# A Helical Minibinder on a Bacterial STAS Domain-Containing Protein

The target is a STAS domain-containing protein from bacteria. The binder covers a surface built mostly from two target helices. One supplies S73, S74, I76, T77, A80, K81, I84 and Q88, and the other supplies W104, R107, S108, N111, R114 and L115. Loop residues R27, S70 and L71 sit at the edge. The chemistry is mixed: greasy side chains (I76, I84, L115) lie among positively charged ones (R27, K81, R107, R114).

The structures here are computed, and so are the effects on binding: treat them as plausible model estimates that no experiment has tested.

Target sequence: MEIKEEPDYKVYYETETATIHFEGTVRLIGANAYVHFTELLDKVLTLESTFPLTADQKPLITVDLKQLNSLNSSGITTLAKFVIKVNQKGNIEMVVQGSKQVSWQKRSLINLKRLMPRLQLEWEE

The binder is a 65-residue minibinder that meets this surface with its second and third helices and the loop between them.

Starting binder sequence: MRSRFADYEALLAVLLEHEFRRSGRRAAVYEVAVDFIGEFDGTEEETAEAFEAADRIIRRLLRRR

Predicted starting complex, target first:
């Protein structure tokens, strides 16, 4: 899957595990900044048939935030919209992987469960 | 310190109630909330606070008689 690379951040999709990885510092401002993120996220959902299955035989998508040090409000709401979209499909399970070393993640990732109650949070110490 | 979002919570409640009356869909109401929150360009903490406030409003709307 295509990689968006900038001096401060990287976002890429790992097809074998159906995992979207966010790394670095994303503090972009302006309408153009998040179009690539939205396009990547939307493209990934079109690949649902390739997602690994859970024990309950449901497609599983993973969002890996363990190496994401900073994300501004526009970035957080872009991710939130994706979570809402996954929840609306109803048949896809979701794991979000965060780091306890990144202070903003505790509170912000709990808010994603408000948008999708069955979302599973996994924490790296 | 008081967040910038606190000044707009009443407006958010009006927007969410309007969408709830219009569509009746929980997901649609959350989408309105997410769009509203994204426009404030707040800190991570302010954004988390705004999501918590939206959740309280939406939960109240869903429980209304």
């Amino acid at each position: 899957m295509e990689i968006k690379e900038e001096p401060d951040y990287k976002v890429y999709y790992e097809t074998e595990t159906a995992t979207i990885h966010f790394e670095g510092t994303v503090r972009l401002i302006g309408a153009n900044a998040y179009v690539h993120f939205t396009e990547l996220l939307d493209k990934v959902l079109t690949l649902e048939s390739t997602f690994p299955l859970t024990a309950d035989q449901k497609p599983l998508i993973t969002v890996d935030l363990k190496q994401l040090n900073s994300l501004n409000s526009s970035g957080i709401t872009t991710l939130a919209k994706f979570v809402i979209k996954v929840n609306q499909k109803g048949n896809i399970e979701m794991v979000v992987q965060g780091s306890k070393q990144v202070s903003w993640q505790k509170r912000s990732l709990i808010n994603l469960k408000r948008l999708m109650p069955r979302l599973q949070l996994e924490w790296e110490e | 310190m008081r967040s910038r979002f606190a000044d707009y919570e009443a407006l958010l409640a009006v927007l969410l109630e309007h969408e709830f009356r219009r569509s009746g869909r929980r997901a649609a109401v959350y989408e309105v909330a997410v769009d509203f929150i994204g426009e404030f360009d707040g800190t991570e903490e302010e954004t988390a606070e705004a999501f918590e406030a939206a959740d309280r409003i939406i939960r109240r709307l869903l429980r209304r008689r």

In the starting model, helix 2 of the binder placed V34 against the target's T77, A80, K81 and I84, while helix 3 placed F51 against T77, A80 and N111. Around them, acidic binder residues paired with basic target residues: D35 with K81, E44 with R27, E52 with R107 and D55 with R114. Each mutant below is compared with the current lead, the best design up to that point, which at first is the starting binder.

## 1. Y30→W / V34→Q / D35→Q

All three replacements were in helix 2 of the binder. Y30 packed on the target's L115, V34 sat against T77, A80, K81 and I84, and D35 formed a salt bridge with K81.

The mutant was predicted to be harmful, and the lead did not change. The model gave no trustworthy placement of this mutant on the target, so its new contacts cannot be read. A likely reason is that glutamine at 34 put a polar group where a greasy one had been, while glutamine at 35 removed the charge facing K81.

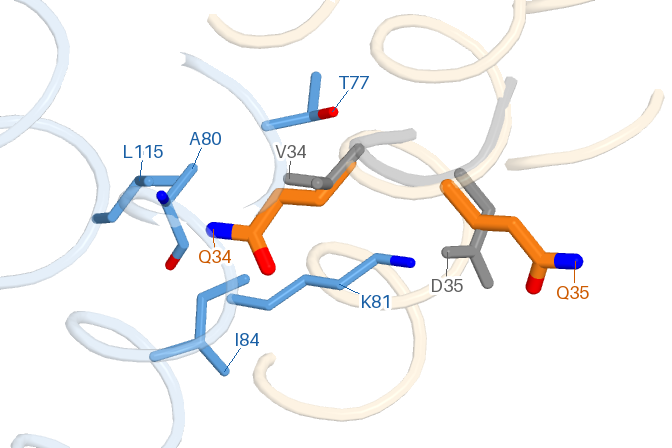
Binder replacements V34→Q and D35→Q laid onto the earlier design's pose, with the old side chains in gray, the new ones in orange and target residues T77, A80, K81, I84 and L115 in blue. In every panel, a dashed line is a polar contact in that particular model; the text counts only contacts that most of the models share.

## 2. E31→A / E44→S / A48→L

E31, in helix 2, packed on the target's I84 and hydrogen-bonded to Q88. E44, in helix 3, formed a salt bridge with R27, hydrogen-bonded to S70 and packed on W104. A48, also in helix 3, packed on R107, and its backbone hydrogen-bonded to N111.

This combination was predicted to be harmful, so the starting binder remained the lead. Its docked position was too uncertain to interpret. The loss of the negative charge at 44, opposite the target's R27, probably contributed, though the three replacements cannot be separated.

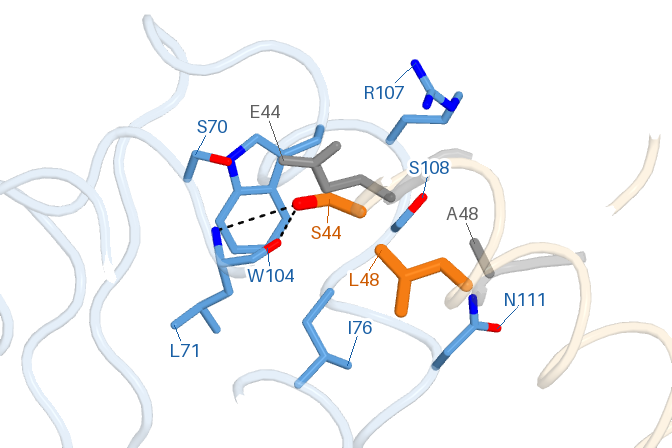
Binder replacements E44→S and A48→L near target residues S70, L71, I76, W104, R107, S108 and N111.

## 3. E49→Q / F51→V

Both residues were in helix 3 of the binder. E49 made only light contact with the target's R107, whereas F51 packed on T77, A80 and N111.

The pair was predicted to be harmful and was not carried forward. No reliable pose came with it. Valine is smaller than phenylalanine and has no aromatic ring, so it may have filled the space near T77 and A80 less well.

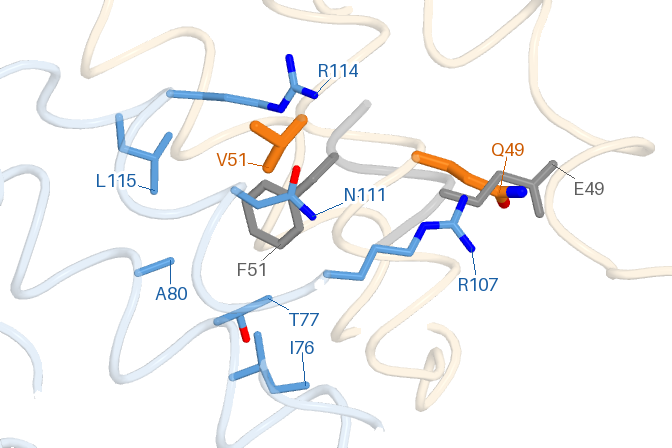
Binder replacements F51→V and E49→Q laid onto the earlier design's pose, near target residues I76, T77, A80, R107, N111, R114 and L115.

## 4. E31→K / F51→V

This mutant joined F51→V to a replacement in helix 2. E31 packed on the target's I84 and hydrogen-bonded to Q88, and F51 packed on T77, A80 and N111.

It too was predicted to be harmful, leaving the lead as it was. The model was unsure where the binder sat. The smaller side chain at 51 is again a plausible cause, but the charge reversal at 31 could have mattered as much.

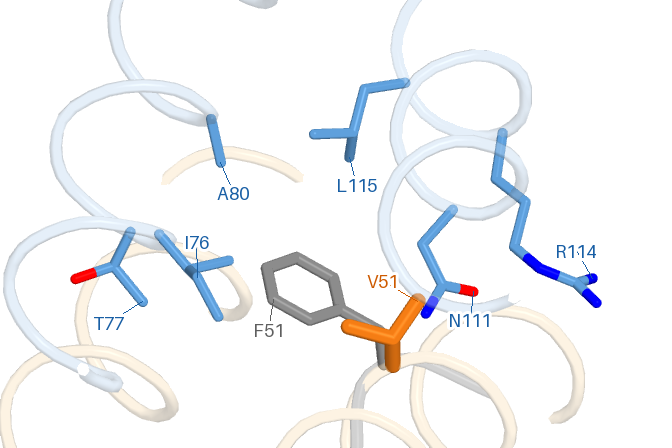
Binder replacement F51→V laid onto the earlier design's pose, near target residues I76, T77, A80, N111, R114 and L115.

## 5. R25→I / R26→L / D55→K

R25, in the loop before helix 2, lightly touched the target's Q88. R26, in helix 2, used its side chain to hydrogen-bond to the backbone of R114. D55, in helix 3, packed on R114 and formed a salt bridge with it.

The triple mutant was predicted to be harmful, and none of its replacements was kept. Its contacts could not be assigned with confidence. Lysine at 55 set a positive charge near the target's positive R114, which probably caused repulsion where there had been attraction.

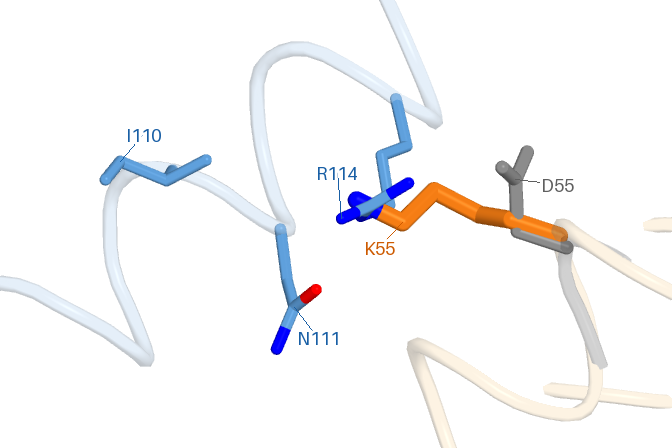
Binder replacement D55→K laid onto the earlier design's pose, near target residues I110, N111 and R114.

## 6. A27→L / Y30→Q

Both positions were in helix 2 of the binder. A27 packed on the target's Q88, and Y30 packed on L115.

The pair was predicted to be helpful, and the mutant became the current lead, now carrying L27 and Q30. L27 still packed on Q88, while Q30 touched I84 and L115 only lightly. Elsewhere, the binder's F51 gained packing on I76, and its R59 no longer sat close to the like-charged R114. The larger side chain at 27 may have offered more surface to Q88, but the model does not show which replacement brought the gain.

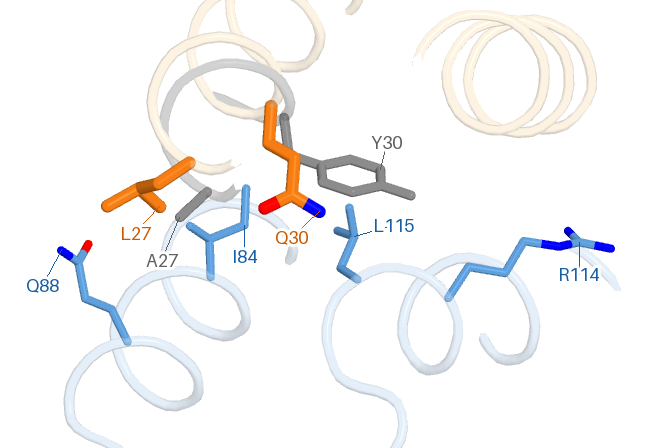
Binder replacements Y30→Q and A27→L near target residues I84, Q88, R114 and L115.

## 7. D35→I / G38→K / A48→V

In the new lead, D35 formed a salt bridge with the target's K81, and G38, near the end of helix 2, lightly touched S73, S74 and T77. A48, in helix 3, packed on R107 while its backbone hydrogen-bonded to N111.

This mutant was predicted to be very harmful, and the lead stayed the same. The predicted complex was not dependable enough to list contacts. Isoleucine at 35 could not pair with K81's charge, which is one likely reason among three replacements.

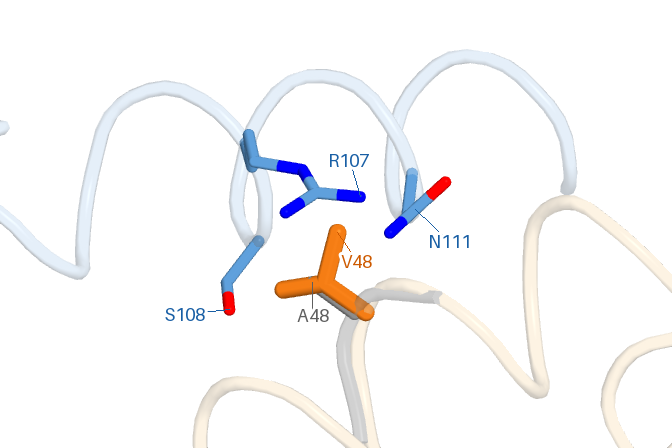
Binder replacement A48→V laid onto the earlier design's pose, near target residues R107, S108 and N111.

## 8. I37→E / E52→W

I37, in helix 2, packed on the target's T77. E52, in helix 3, formed a salt bridge with R107.

The double mutant was predicted to be very harmful and was set aside. The model did not settle on a credible interface. Tryptophan has no charge to offer R107, so the loss of that salt bridge probably hurt; glutamate in place of the greasy I37 may have added to it.

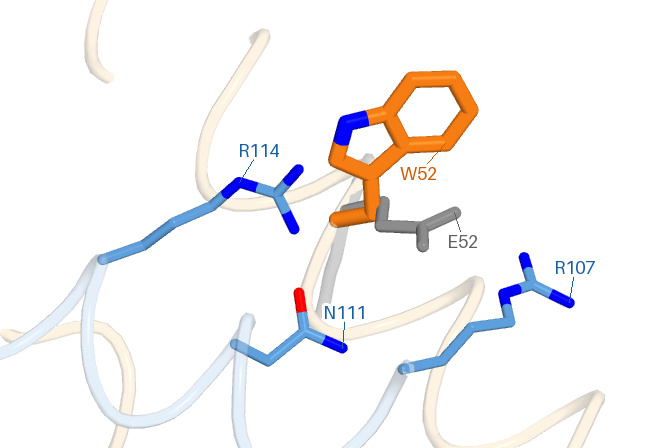
Binder replacement E52→W laid onto the earlier design's pose, near target residues R107, N111 and R114.

## 9. F51→Y / D55→Y

Both replacements were in helix 3. F51 packed on the target's I76, T77, A80 and N111, and D55 both packed on R114 and formed a salt bridge with it.

Together they were predicted to be very harmful, so F51 and D55 stayed in the lead. There was no firm pose to examine. Tyrosine adds a polar hydroxyl to the phenylalanine ring, which may have suited the greasy surroundings of position 51 poorly, though the change at 55 could also be responsible.

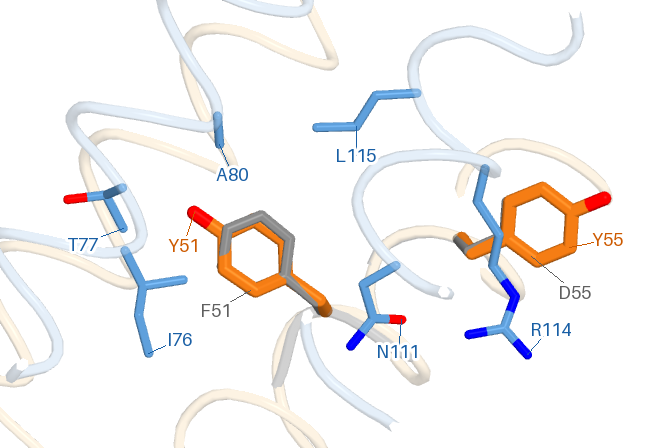
Binder replacements F51→Y and D55→Y laid onto the earlier design's pose, near target residues I76, T77, A80, N111, R114 and L115.

## 10. F51→V / E52→R

These neighbors in helix 3 had different roles. F51 packed on the target's I76, T77, A80 and N111, and E52 formed a salt bridge with R107.

The mutant was predicted to be very harmful, and the lead held. Where the binder would sit was left unresolved. Arginine at 52 brought a positive charge toward the already positive R107, so repulsion is a likely contributor alongside the smaller side chain at 51.

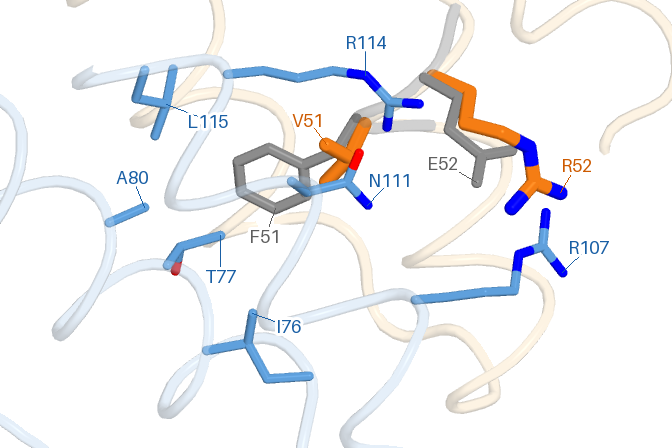
Binder replacements F51→V and E52→R laid onto the earlier design's pose, near target residues I76, T77, A80, R107, N111, R114 and L115.

## 11. D35→R / A48→R

D35, in helix 2, formed a salt bridge with the target's K81. A48, in helix 3, packed on R107, with its backbone hydrogen-bonded to N111.

The pair was predicted to be very harmful and was not kept. No contact in the resulting model could be trusted. Each replacement placed a positive charge near a positive target residue, K81 or R107, and repulsion at one or both is the plainest explanation.

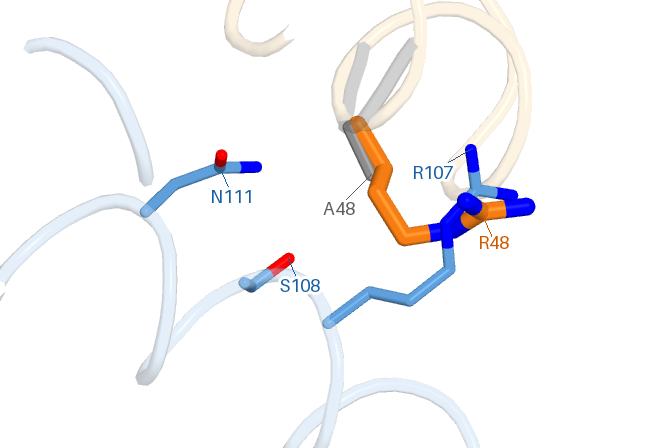
Binder replacement A48→R laid onto the earlier design's pose, near target residues R107, S108 and N111.

## 12. E44→A / F51→Y

E44 formed a salt bridge with the target's R27, hydrogen-bonded to S70 and packed on W104. F51, one face further along helix 3, packed on I76, T77, A80 and N111.

This combination was predicted to be very harmful, and the lead was unchanged. The model's placement was too doubtful to analyze. Alanine can neither pair with R27's charge nor hydrogen-bond through its side chain to S70, which may explain part of the loss.

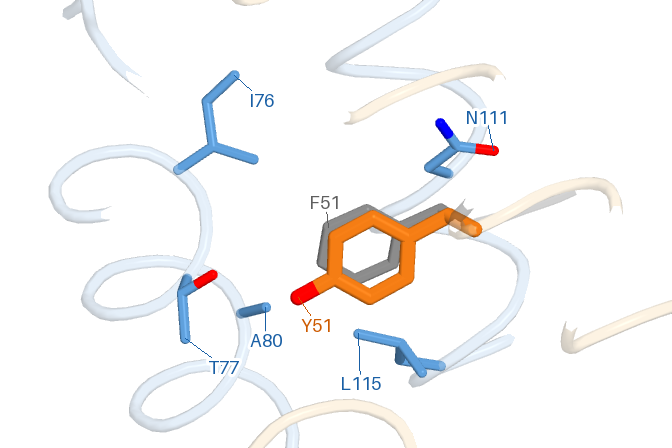
Binder replacement F51→Y near target residues I76, T77, A80, N111 and L115.

## 13. E44→M / E52→L

Two acidic residues of helix 3 were replaced. E44 formed a salt bridge with the target's R27, hydrogen-bonded to S70 and packed on W104, while E52 formed a salt bridge with R107.

The mutant was predicted to be very harmful, so both glutamates remained. A dependable interface was again missing. Methionine and leucine are greasy and uncharged, and the likely cost was two lost charge pairs, with R27 and with R107.

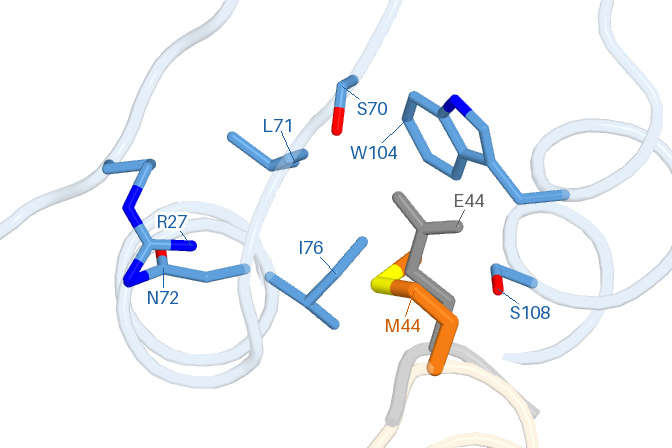
Binder replacement E44→M near target residues R27, S70, L71, N72, I76, W104 and S108.

## 14. L27→R / Q30→Y

Both positions were in helix 2 of the binder. L27 packed on the target's Q88, and Q30 lightly touched I84 and L115. Q30→Y restored the residue of the starting binder.

The pair was predicted to be harmful, and L27 and Q30 were retained. The mutant's contacts remained unclear. Arginine at 27 is charged where leucine was greasy, which may have disturbed the packing, but the return to tyrosine could equally be to blame.

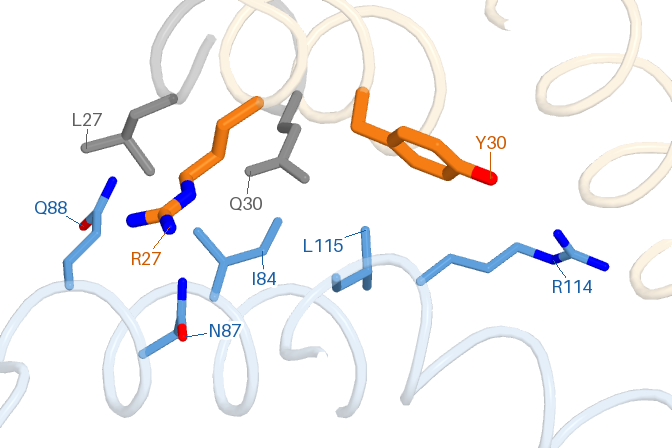
Binder replacements Q30→Y and L27→R near target residues I84, N87, Q88, R114 and L115.

## 15. I37→D / A48→G

I37, in helix 2, packed on the target's T77. A48, in helix 3, packed on R107, and its backbone hydrogen-bonded to N111.

The double mutant was predicted to be very harmful and did not replace the lead. Its position on the target was not well defined. Aspartate put a charge where a greasy side chain had packed, a probable problem, while glycine removed the small side chain at 48.

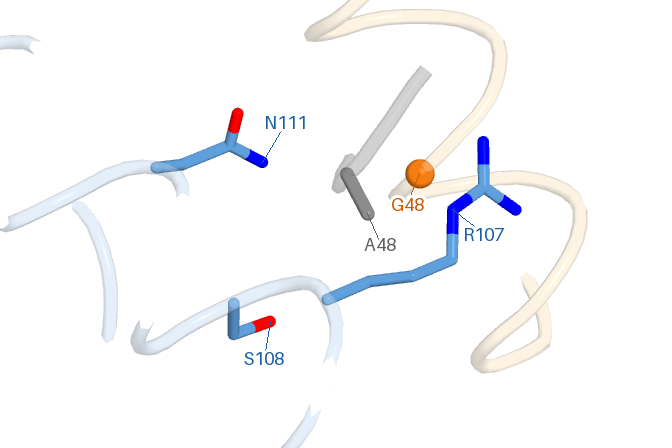
Binder replacement A48→G laid onto the earlier design's pose, near target residues R107, S108 and N111.

## 16. L27→R / G38→N

L27 packed on the target's Q88 near the start of helix 2. G38, near that helix's other end, lightly touched S73, S74 and T77.

The mutant was predicted to be very harmful, and neither replacement was adopted. The model offered no solid view of the new interface. Asparagine is bulkier than glycine, so crowding against the target at 38 is a reasonable suspicion, with arginine at 27 a second candidate.

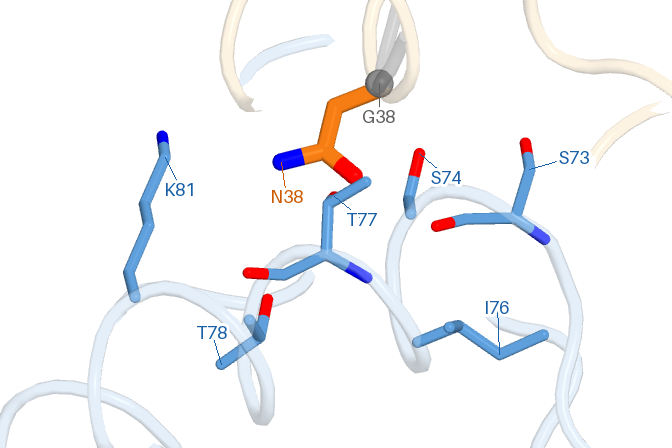
Binder replacement G38→N laid onto the earlier design's pose, near target residues S73, S74, I76, T77, T78 and K81.

## 17. Q30→K / E52→Q

Q30, in helix 2, lightly touched the target's I84 and L115. E52, in helix 3, formed a salt bridge with R107.

This pair was predicted to be very harmful, and the lead stood. The binding position could not be pinned down. Glutamine is close to glutamate in size but carries no charge, so losing the attraction to R107 is a likely cause; lysine at 30 may also have played a part.

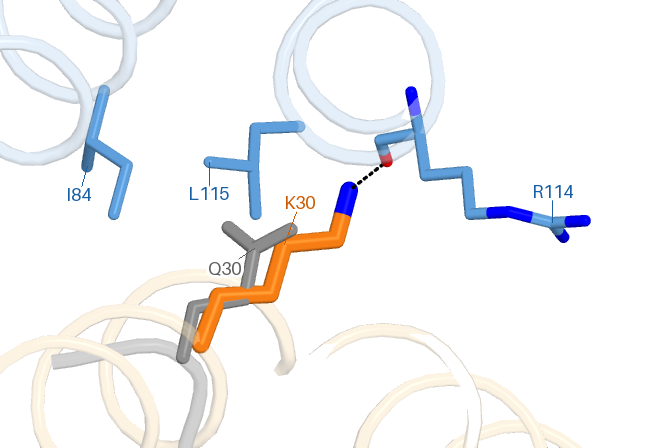
Binder replacement Q30→K near target residues I84, R114 and L115.

## 18. L27→H / D55→F

L27, in helix 2, packed on the target's Q88. D55, in helix 3, packed on R114 and formed a salt bridge with it.

The mutant was predicted to be very helpful and became the current lead, with H27 and F55 carried forward. H27 kept the packing on Q88 and added a hydrogen bond to it. F55 gave up the salt bridge but packed on N111, R114 and L115. In the rest of the binder, E31 gained packing on I84, G38 gained a backbone hydrogen bond to S74, and F51 lost its packing on I76. The broad aromatic contact at 55 probably outweighed the lost charge pair, although H27 may share the credit.

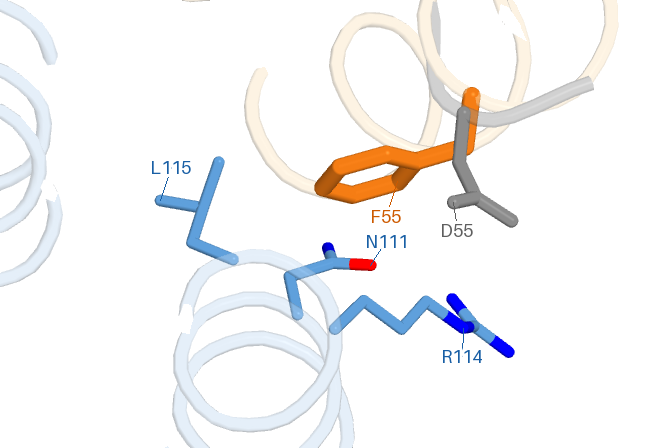
Binder replacement D55→F near target residues N111, R114 and L115.

## 19. H18→R / E31→Q / E45→D

H18, in helix 1, had no steady contact with the target. E31, in helix 2, packed on I84. E45, in helix 3, formed a salt bridge with R107.

The triple mutant was predicted to be helpful, and it became the current lead, carrying R18, Q31 and D45. R18 still had no steady target contact, Q31 touched K81 and I84 only lightly, and D45 made light contact with W104 and R107. These contacts are weaker than the ones they replaced, so they do not explain the gain.

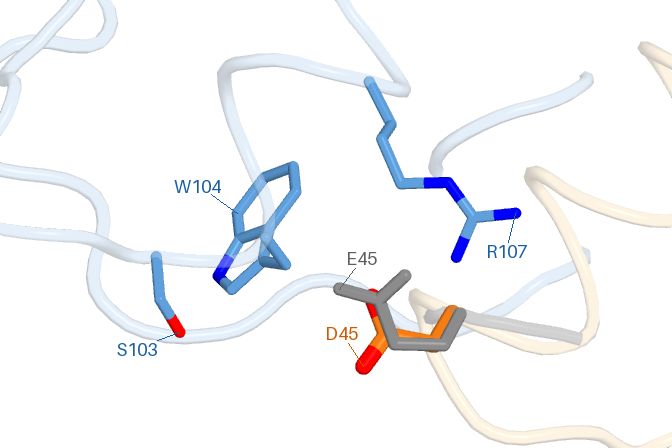
Binder replacement E45→D near target residues S103, W104 and R107.

## The overall best design

The last mutant is the overall best, and it is predicted to be much better than the starting binder. It differs at six positions: R18, H27, Q30, Q31, D45 and F55.

Final binder sequence: MRSRFADYEALLAVLLEREFRRSGRRHAVQQVAVDFIGEFDGTEDETAEAFEAAFRIIRRLLRRR

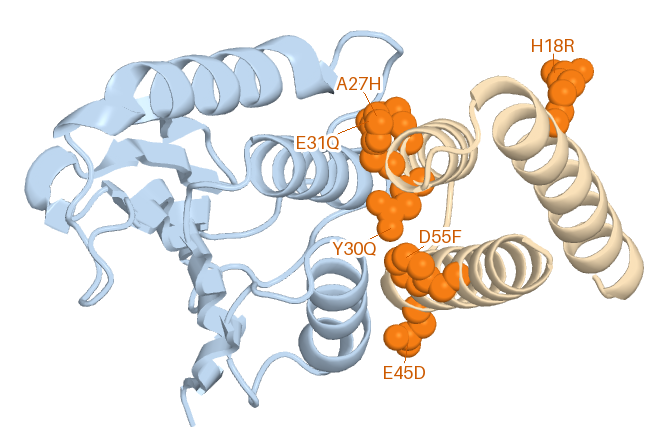
The whole final complex, with the target in pale blue, the binder in pale orange and the side chains that differ from the start shown as orange spheres.

## What this target wants from a binder

Every mutant combined at least two replacements, so these lessons describe what the predictions favor, not proven effects of single residues.

The predictions favor negative charge opposite the target's basic residues. In the final model, binder D35 pairs with K81, E44 with R27, and E49 and E52 with R107. Every mutant that replaced D35, E44 or E52 was predicted to be harmful, whether the newcomer was greasy, polar or positive. Yet not every acid is essential: D55 gave way to phenylalanine in a very helpful mutant.

Greasy contacts matter between those charges. V34 and F51 both pack on T77 and A80, and I37 packs on T77. Valine or tyrosine at 51, glutamine at 34, and an acid at 37 all appeared only in harmful mutants. At 55, phenylalanine is favored for its packing on N111, R114 and L115; the mutants with lysine or tyrosine there were harmful, but each carried other changes.

Small residues suit the tight spots. Alanine at 48 packs on R107 and hydrogen-bonds to N111 through its backbone, and leucine, valine, arginine and glycine there all came with harm. Glycine at 38 is favored over lysine or asparagine, and in the final model its backbone hydrogen-bonds to S74.

Helix 2's outer positions accept more variety. Histidine at 27 contacts Q88 in two ways, and leucine there also appeared in a helpful mutant, whereas arginine did not. Glutamine at 30 and 31 belongs to the best design, though the contacts do not show why.

Above all, the predictions advise against putting positive charge near K81, R107 or R114, and against trading F51 or the acids at 35, 44 and 52 for something merely similar in size.